A binder for this site has to cover nonpolar side chains on helices, meet the backbone of an exposed strand, and accommodate the acidic and basic residues around them. The target is a lasso peptide biosynthesis PqqD family chaperone from Exiguobacterium, and the binder is a nanobody. All structures and outcomes here come from prediction, not measurement, and real binding may differ.

Target sequence: MMETLKANRKFLRKEDILASEMDGELVMMSVTQGKYFSIGQSGVAIWGLLDQERTITELVHLLQERYEVDEETCRTEVTRFIELLVQKELVEVK

Starting nanobody: QVQLQESGGGLVAAGGSLRLSCAASGNISRIYTMGWYRQAPGKERELVASITTGGTTLYADSVKGRFTISRDNAKNTVYLAMASLKPEDTAVYYCAAWLYSRRPFFLTDLSAPNYWGQGTQVTVSS

This is the structural model for those sequences.
Amino acid sequence: MMETLKANRKFLRKEDILASEMDGELVMMSVTQGKYFSIGQSGVAIWGLLDQERTITELVHLLQERYEVDEETCRTEVTRFIELLVQKELVEVK
Amino acid sequence: QVQLQESGGGLVAAGGSLRLSCAASGNISRIYTMGWYRQAPGKERELVASITTGGTTLYADSVKGRFTISRDNAKNTVYLAMASLKPEDTAVYYCAAWLYSRRPFFLTDLSAPNYWGQGTQVTVSS
Repeated sequence: MMETLKANRKFLRKEDILASEMDGELVMMSVTQGKYFSIGQSGVAIWGLLDQERTITELVHLLQERYEVDEETCRTEVTRFIELLVQKELVEVK
Repeated sequence: QVQLQESGGGLVAAGGSLRLSCAASGNISRIYTMGWYRQAPGKERELVASITTGGTTLYADSVKGRFTISRDNAKNTVYLAMASLKPEDTAVYYCAAWLYSRRPFFLTDLSAPNYWGQGTQVTVSS
């Protein structure tokens, strides 16, 4: 677990990622890495919200405006997902 | 463990067609994405096509319009229909599988399959 993903850090999707939505899933290519990725239906909303710099807390609250989810569970799963996106160089830490 | 078994490779004249199959067996309940890579002599292995359980497809630019990937979820089998074959399509074709996560949000890295098949040779003569 990356300790740099604390509540005050902001995250932004990287500009070199080409993405296309198909049937509620997202198919992505990192131009810099020459690699392909996909995000399952539930994660597509998070990718959309990262078009601006946002903290984990901001992401959680925005998801709660759309979905009936428990904050603690949402925070745990969002944090974990953001860690993966950063690890795969799809999202940058600001 | 998952085992992937390819079939359908062979020798074909340019402009011809082949259909590859790949059957998955073993602990297959977690397979989310299946697909095909290929490796031509002297080149790196490259993604050809992938398809999810839900039917979402991705194709490499070099094969769009000529190759079609399809999947029979009941048989855990993926197919690659290859038409208008060119000598440049000559390669060993590998079946690949990626596992889903039980997490509500998950990322699939298509460059890193969890399982590979043994490969099947496709040779396109001029």

Numbering runs sequentially along each chain, without an antibody scheme. The starting design, our first baseline, makes most of its contacts through CDR3, which lies along the target's Y36–G40 stretch and reaches the neighboring helices. Mutations always refer to the nanobody.

The first mutant combines L58F in CDR2 with F105Y, D109G and L110I in CDR3, and computed binding goes down sharply. In the baseline, L58 rests on target V27 and Y36, F105 sits among target I46, V78 and F81, D109 pairs with target K88, and L110 lies against target Y36. Burying a hydroxyl or losing the charge pair could be costly, but the mutant has no reliable pose to show which.

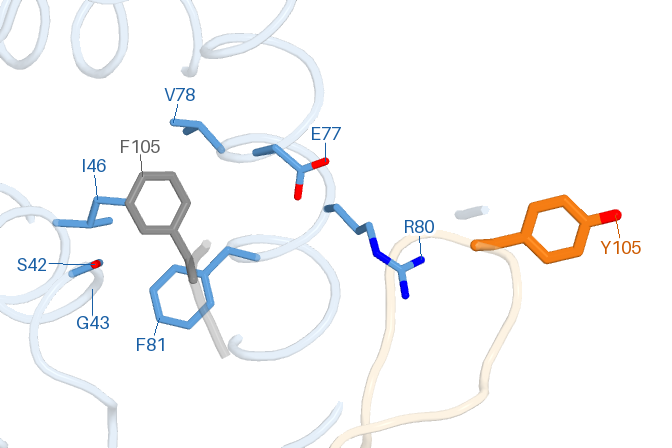
F105Y overlaid on the baseline pose near target I46, V78 and F81, with the old side chain gray, the new one orange and target residues blue. Throughout, dashed lines are the polar contacts of just the one model drawn; the discussion ignores those that don't recur across predictions.

With P104V, T108N, D109E and L110P, the design ranks far lower and its placement is uncertain. Baseline T108 and L110 form backbone hydrogen bonds with target S38 and Y36. Proline has no amide hydrogen and could disrupt that pairing, although the other changes may contribute.

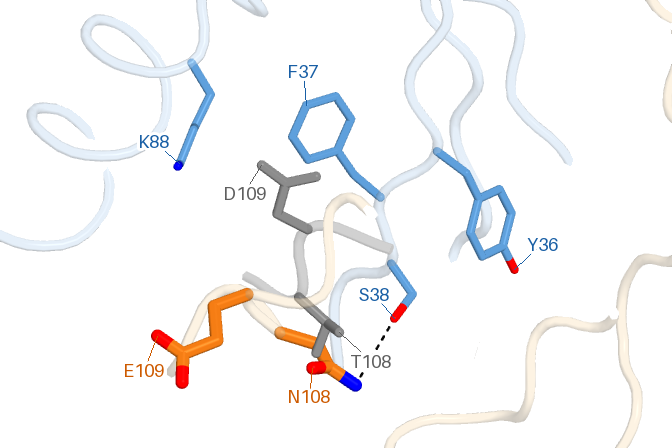
T108N and D109E with target Y36, F37, S38 and K88.

Y32W, T57I, L107R and L110F together are predicted to impair binding severely, leaving no dependable pose. Y32, in CDR1, had hydrogen-bonded to target E25, while T57 only grazed target M22. L107 had nestled against target F37, L85, L90 and K88, so a positive charge in this largely nonpolar spot is one plausible culprit.

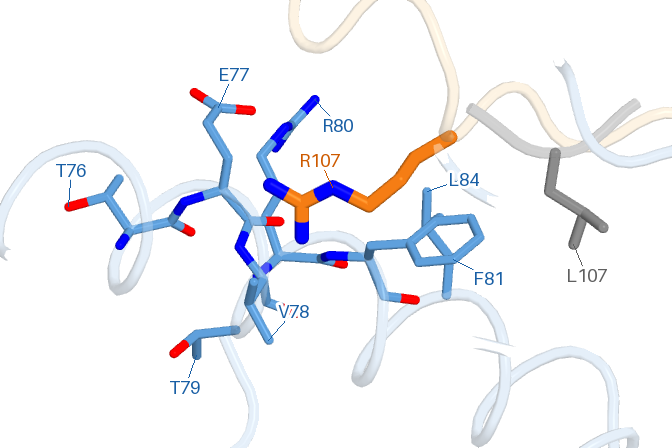
L107R overlaid on the baseline pose, with target R80, F81 and L84.

The combination of F106N, T108D, L110N and S111Y is greatly inferior by the score. These positions run along the target from G40, under nanobody F106, to K35, beside nanobody S111. Polar replacements for F106 and L110 may weaken the packing around the backbone hydrogen bonds, but the model cannot place this mutant with confidence.

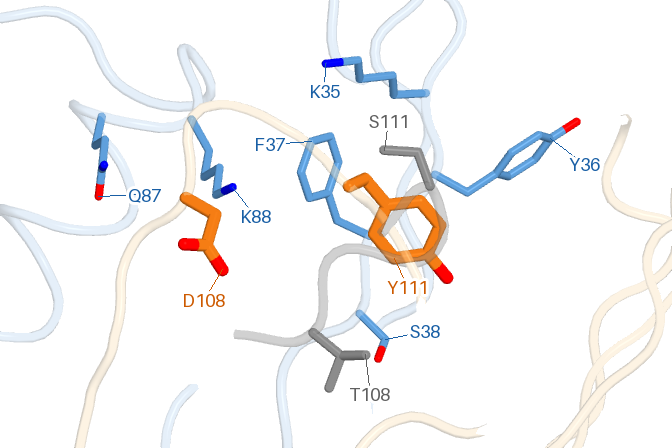
S111Y and T108D overlaid on the baseline pose, with target K35, Y36, S38 and K88.

R103Y alone ranks much lower. The CDR3 arginine had formed a salt bridge with target E77 while lying against the like-charged target R80. Tyrosine only brushes E77, and nanobody F105 loses touch with target G43. The ring thus gives up both an attraction and a repulsion, and adds bulk that finds little to pack against.

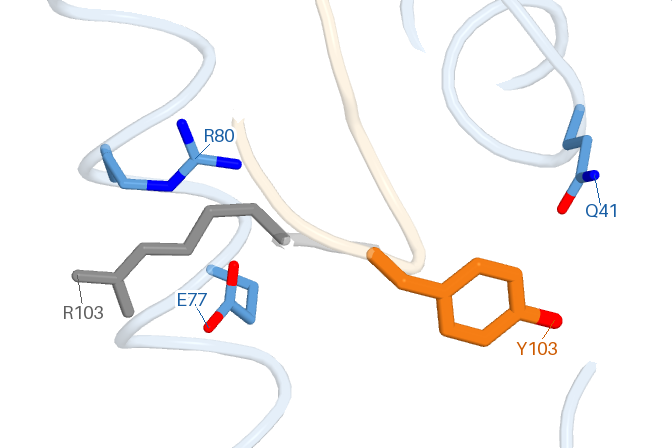
R103Y with target Q41, E77 and R80.

Computed binding also falls steeply with D109I, which yields no trustworthy pose. Aspartate had packed on target F37 and paired with target K88. Isoleucine cannot make that salt bridge, suggesting that a nonpolar surface is no substitute for the charge here.

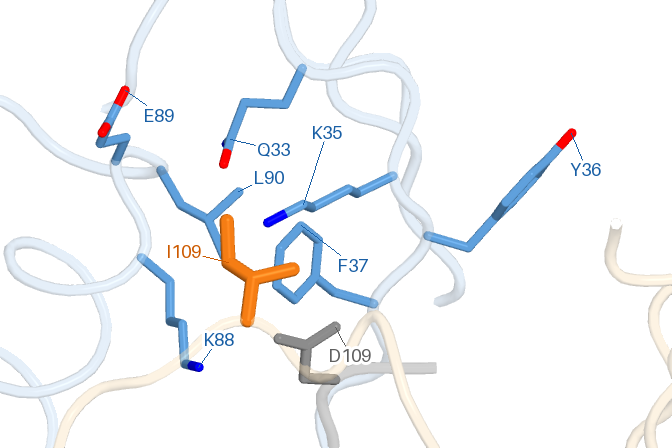
D109I overlaid on the baseline pose, with target K35, F37 and K88.

T108Y leaves the ranking about level and is not kept. The backbone hydrogen bond to target S38 survives, and the ring adds packing on that serine. Meanwhile nanobody F106 loses its hydrogen bond and packing with target G40, and F105 slips off target G43, so gains and losses may cancel.

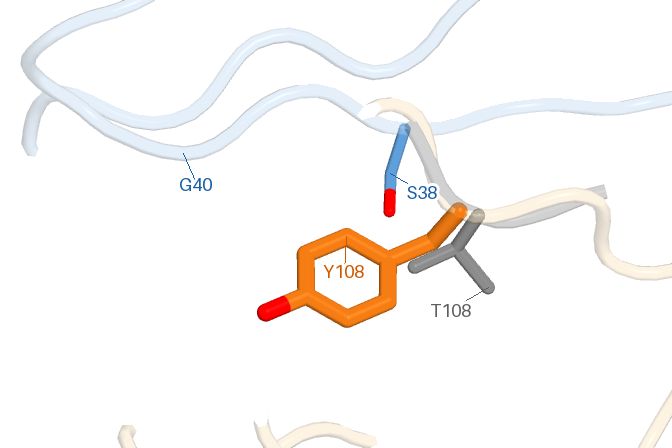
T108Y with target S38 and G40.

L58Y is predicted to impair binding heavily, and the pose becomes unreliable. Leucine had fitted against target V27 and Y36. Since the earlier mutant carrying phenylalanine here also fared poorly, this spot may prefer a compact aliphatic side chain to a ring.

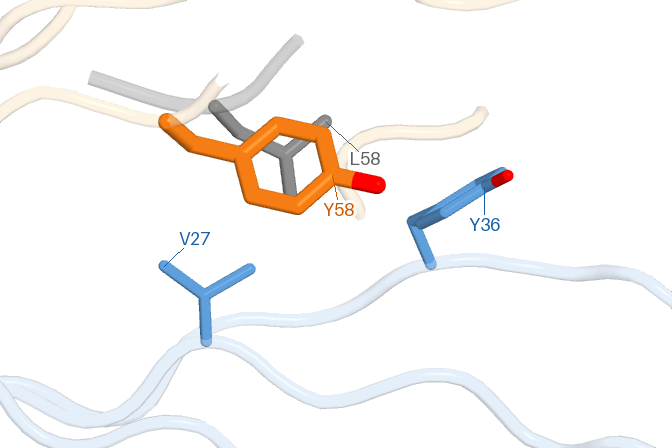
L58Y with target V27 and Y36.

Y32H makes essentially no difference to computed binding, and the baseline stays. The shorter histidine only skims target E25, where tyrosine made a hydrogen bond, and nanobody F105 again leaves target G43. Neither contact appears essential.

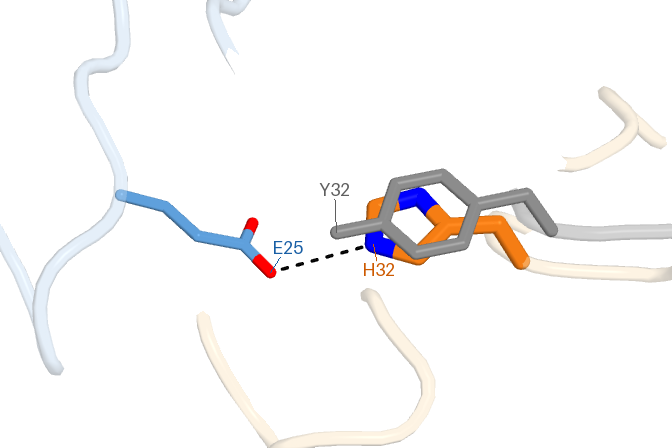
Y32H with target E25.

R103G ranks higher and becomes the baseline. Glycine makes only glancing contact with target E77 and R80, so the salt bridge and the nearby repulsion both disappear, as does the contact of nanobody F105 with target G43. Tyrosine lost these too, so the contacts do not explain the gain. More likely, glycine's small size or backbone freedom lets the loop settle. In this baseline, nanobody P104 makes a backbone hydrogen bond to target S42, and L107 also reaches target L84.

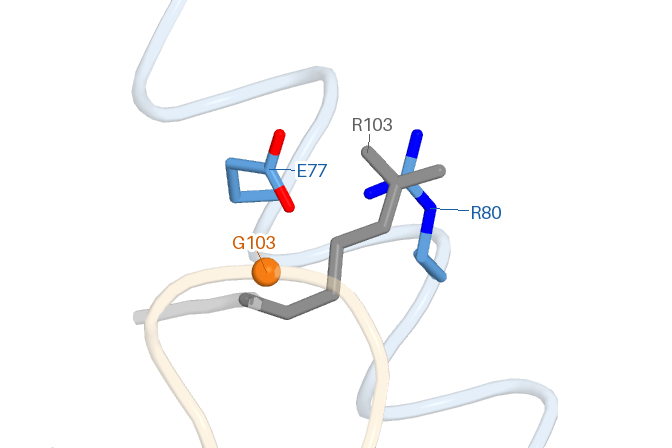
R103G with target E77 and R80.

Adding P104V, F106W, L107I and S111G drives computed binding far down, with no convincing pose. The chemistry stays mostly nonpolar, but the shapes change where P104 met target S42 and E77, F106 covered target G40, and L107 lay against target F37 and L85. Poor fit is plausible, though no single mutation can be blamed.

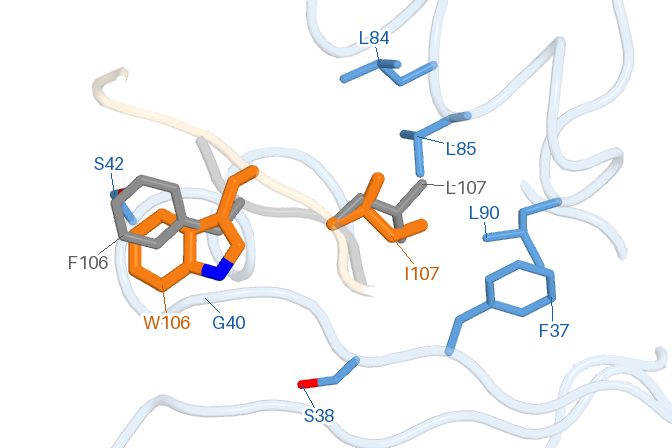
L107I and F106W with target F37, G40, L84, L85 and L90.

R102G scores on a par with the baseline and is set aside. This CDR3 arginine had only a marginal contact with target R80, and glycine has no persistent partner. Nanobody L107 picks up packing on target I39, without evident benefit.

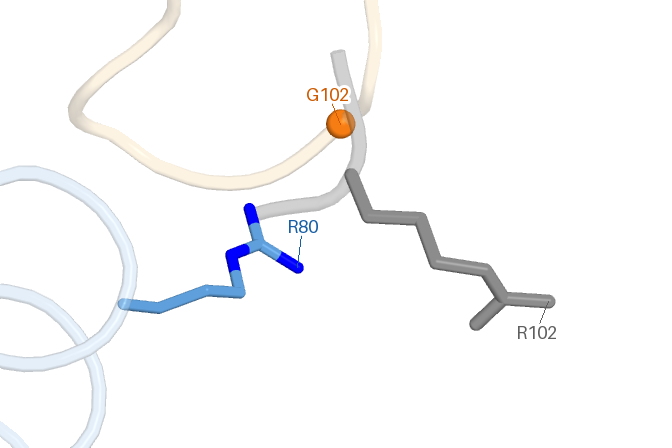
R102G with target R80.

The mutant bearing T57A, G103A, F105L and D109E is far inferior by the score and cannot be placed reliably. T57 had been peripheral. Alanine restricts the backbone at 103, leucine offers less surface to target I46, V78 and F81, and glutamate lengthens the side chain that meets target K88. Any of these could matter.

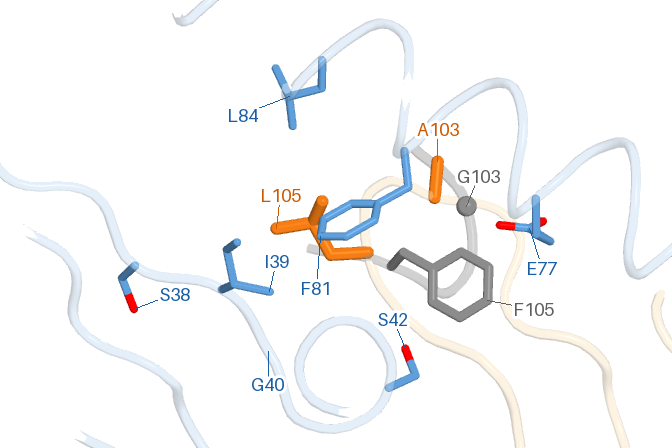
F105L and G103A with target S42, E77, F81 and L84.

T52S, Y100P, S101E and R102G together are predicted to improve binding, and all are carried forward. In CDR2, S52 keeps the hydrogen bond to target E25 but sheds threonine's packing. Position 100 has no lasting target contact before or after, and G102 lightly touches target F81 and L84. Where S101 merely grazed L84, glutamate packs on it and forms a salt bridge with target K88.

Elsewhere, nanobody F105 regains target G43, while L107 loses target L90 and D109 packs less against K88. The new charge pair is an attractive explanation, especially as R102G was neutral alone, but its effect is not isolated, and proline might help shape the loop.

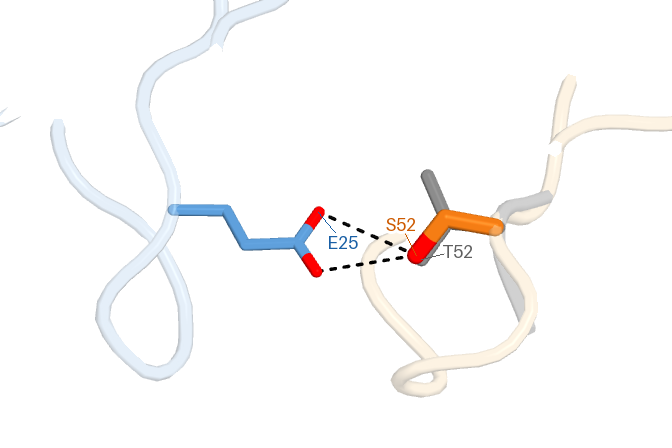
T52S with target E25.

With P104F, computed binding goes up again, giving a new baseline. In the preceding design, proline only packed on target E77. Phenylalanine packs on both S42 and E77 of the target, and its backbone hydrogen-bonds to both. The larger surface and the newly available amide hydrogen probably suit this spot between the helices.

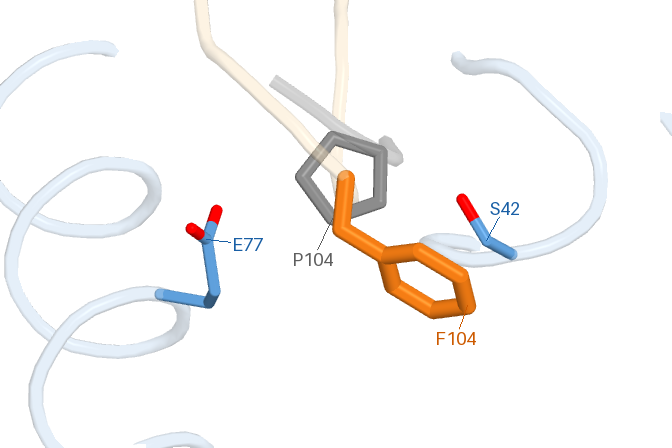
P104F with target S42 and E77.

D109Y ranks far lower and is dropped. Tyrosine holds no steady contact with the target, forfeiting the packing on F37 and the salt bridge to K88. Nanobody L107 also loses target F37, and T56 loses target M22. Even with E101 available to pair with K88, aspartate seems to help seat the loop.

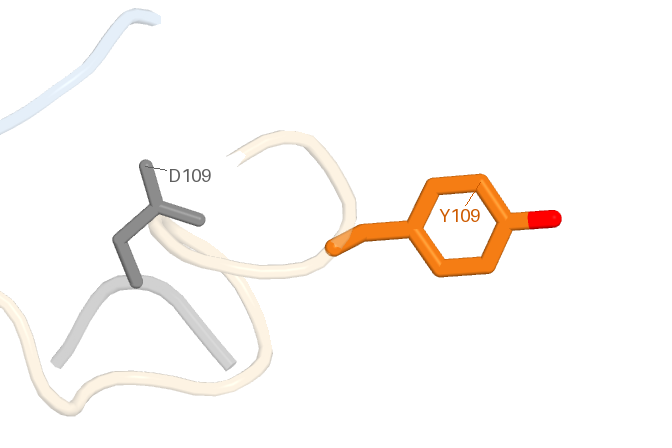
D109Y, with the old binder overlaid on the new pose and no target residue near enough to be drawn.

The best design carries T52S, Y100P, S101E, R102G, R103G and P104F. It ranks far above the start and has a confidently predicted interface.

Final nanobody: QVQLQESGGGLVAAGGSLRLSCAASGNISRIYTMGWYRQAPGKERELVASISTGGTTLYADSVKGRFTISRDNAKNTVYLAMASLKPEDTAVYYCAAWLPEGGFFFLTDLSAPNYWGQGTQVTVSS

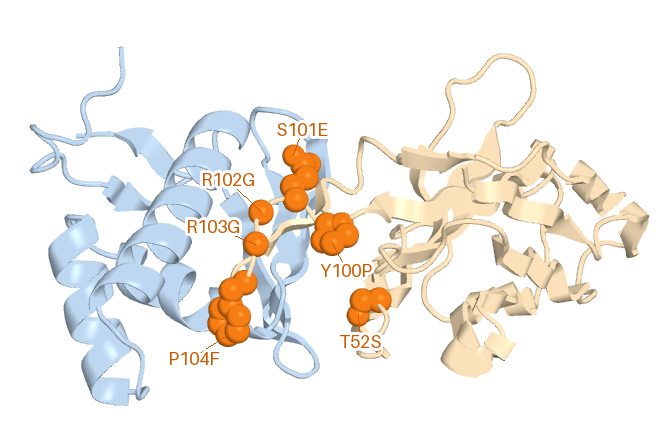
The final complex, with the target pale blue, the nanobody pale orange and side chains that differ from the start as orange spheres.

The predictions favor a CDR3 whose backbone pairs with target Y36, S38 and G40 through nanobody positions 110, 108 and 106. Around it they retain F105 against target I46, V78 and F81, L107 on target F37, and L110 on target Y36, although these positions were changed only in combinations. They also favor aspartate at 109 for target K88, with E101 as a possible reinforcement, glycine at 103, phenylalanine at 104, and leucine at 58 against target V27 and Y36. Positions 32, 102 and 108 tolerate the single substitutions tried. The changes to avoid are tyrosine at 58 or 103, an uncharged bulky residue at 109, and simultaneous replacements across the 104–111 stretch, all of which lower predicted binding sharply.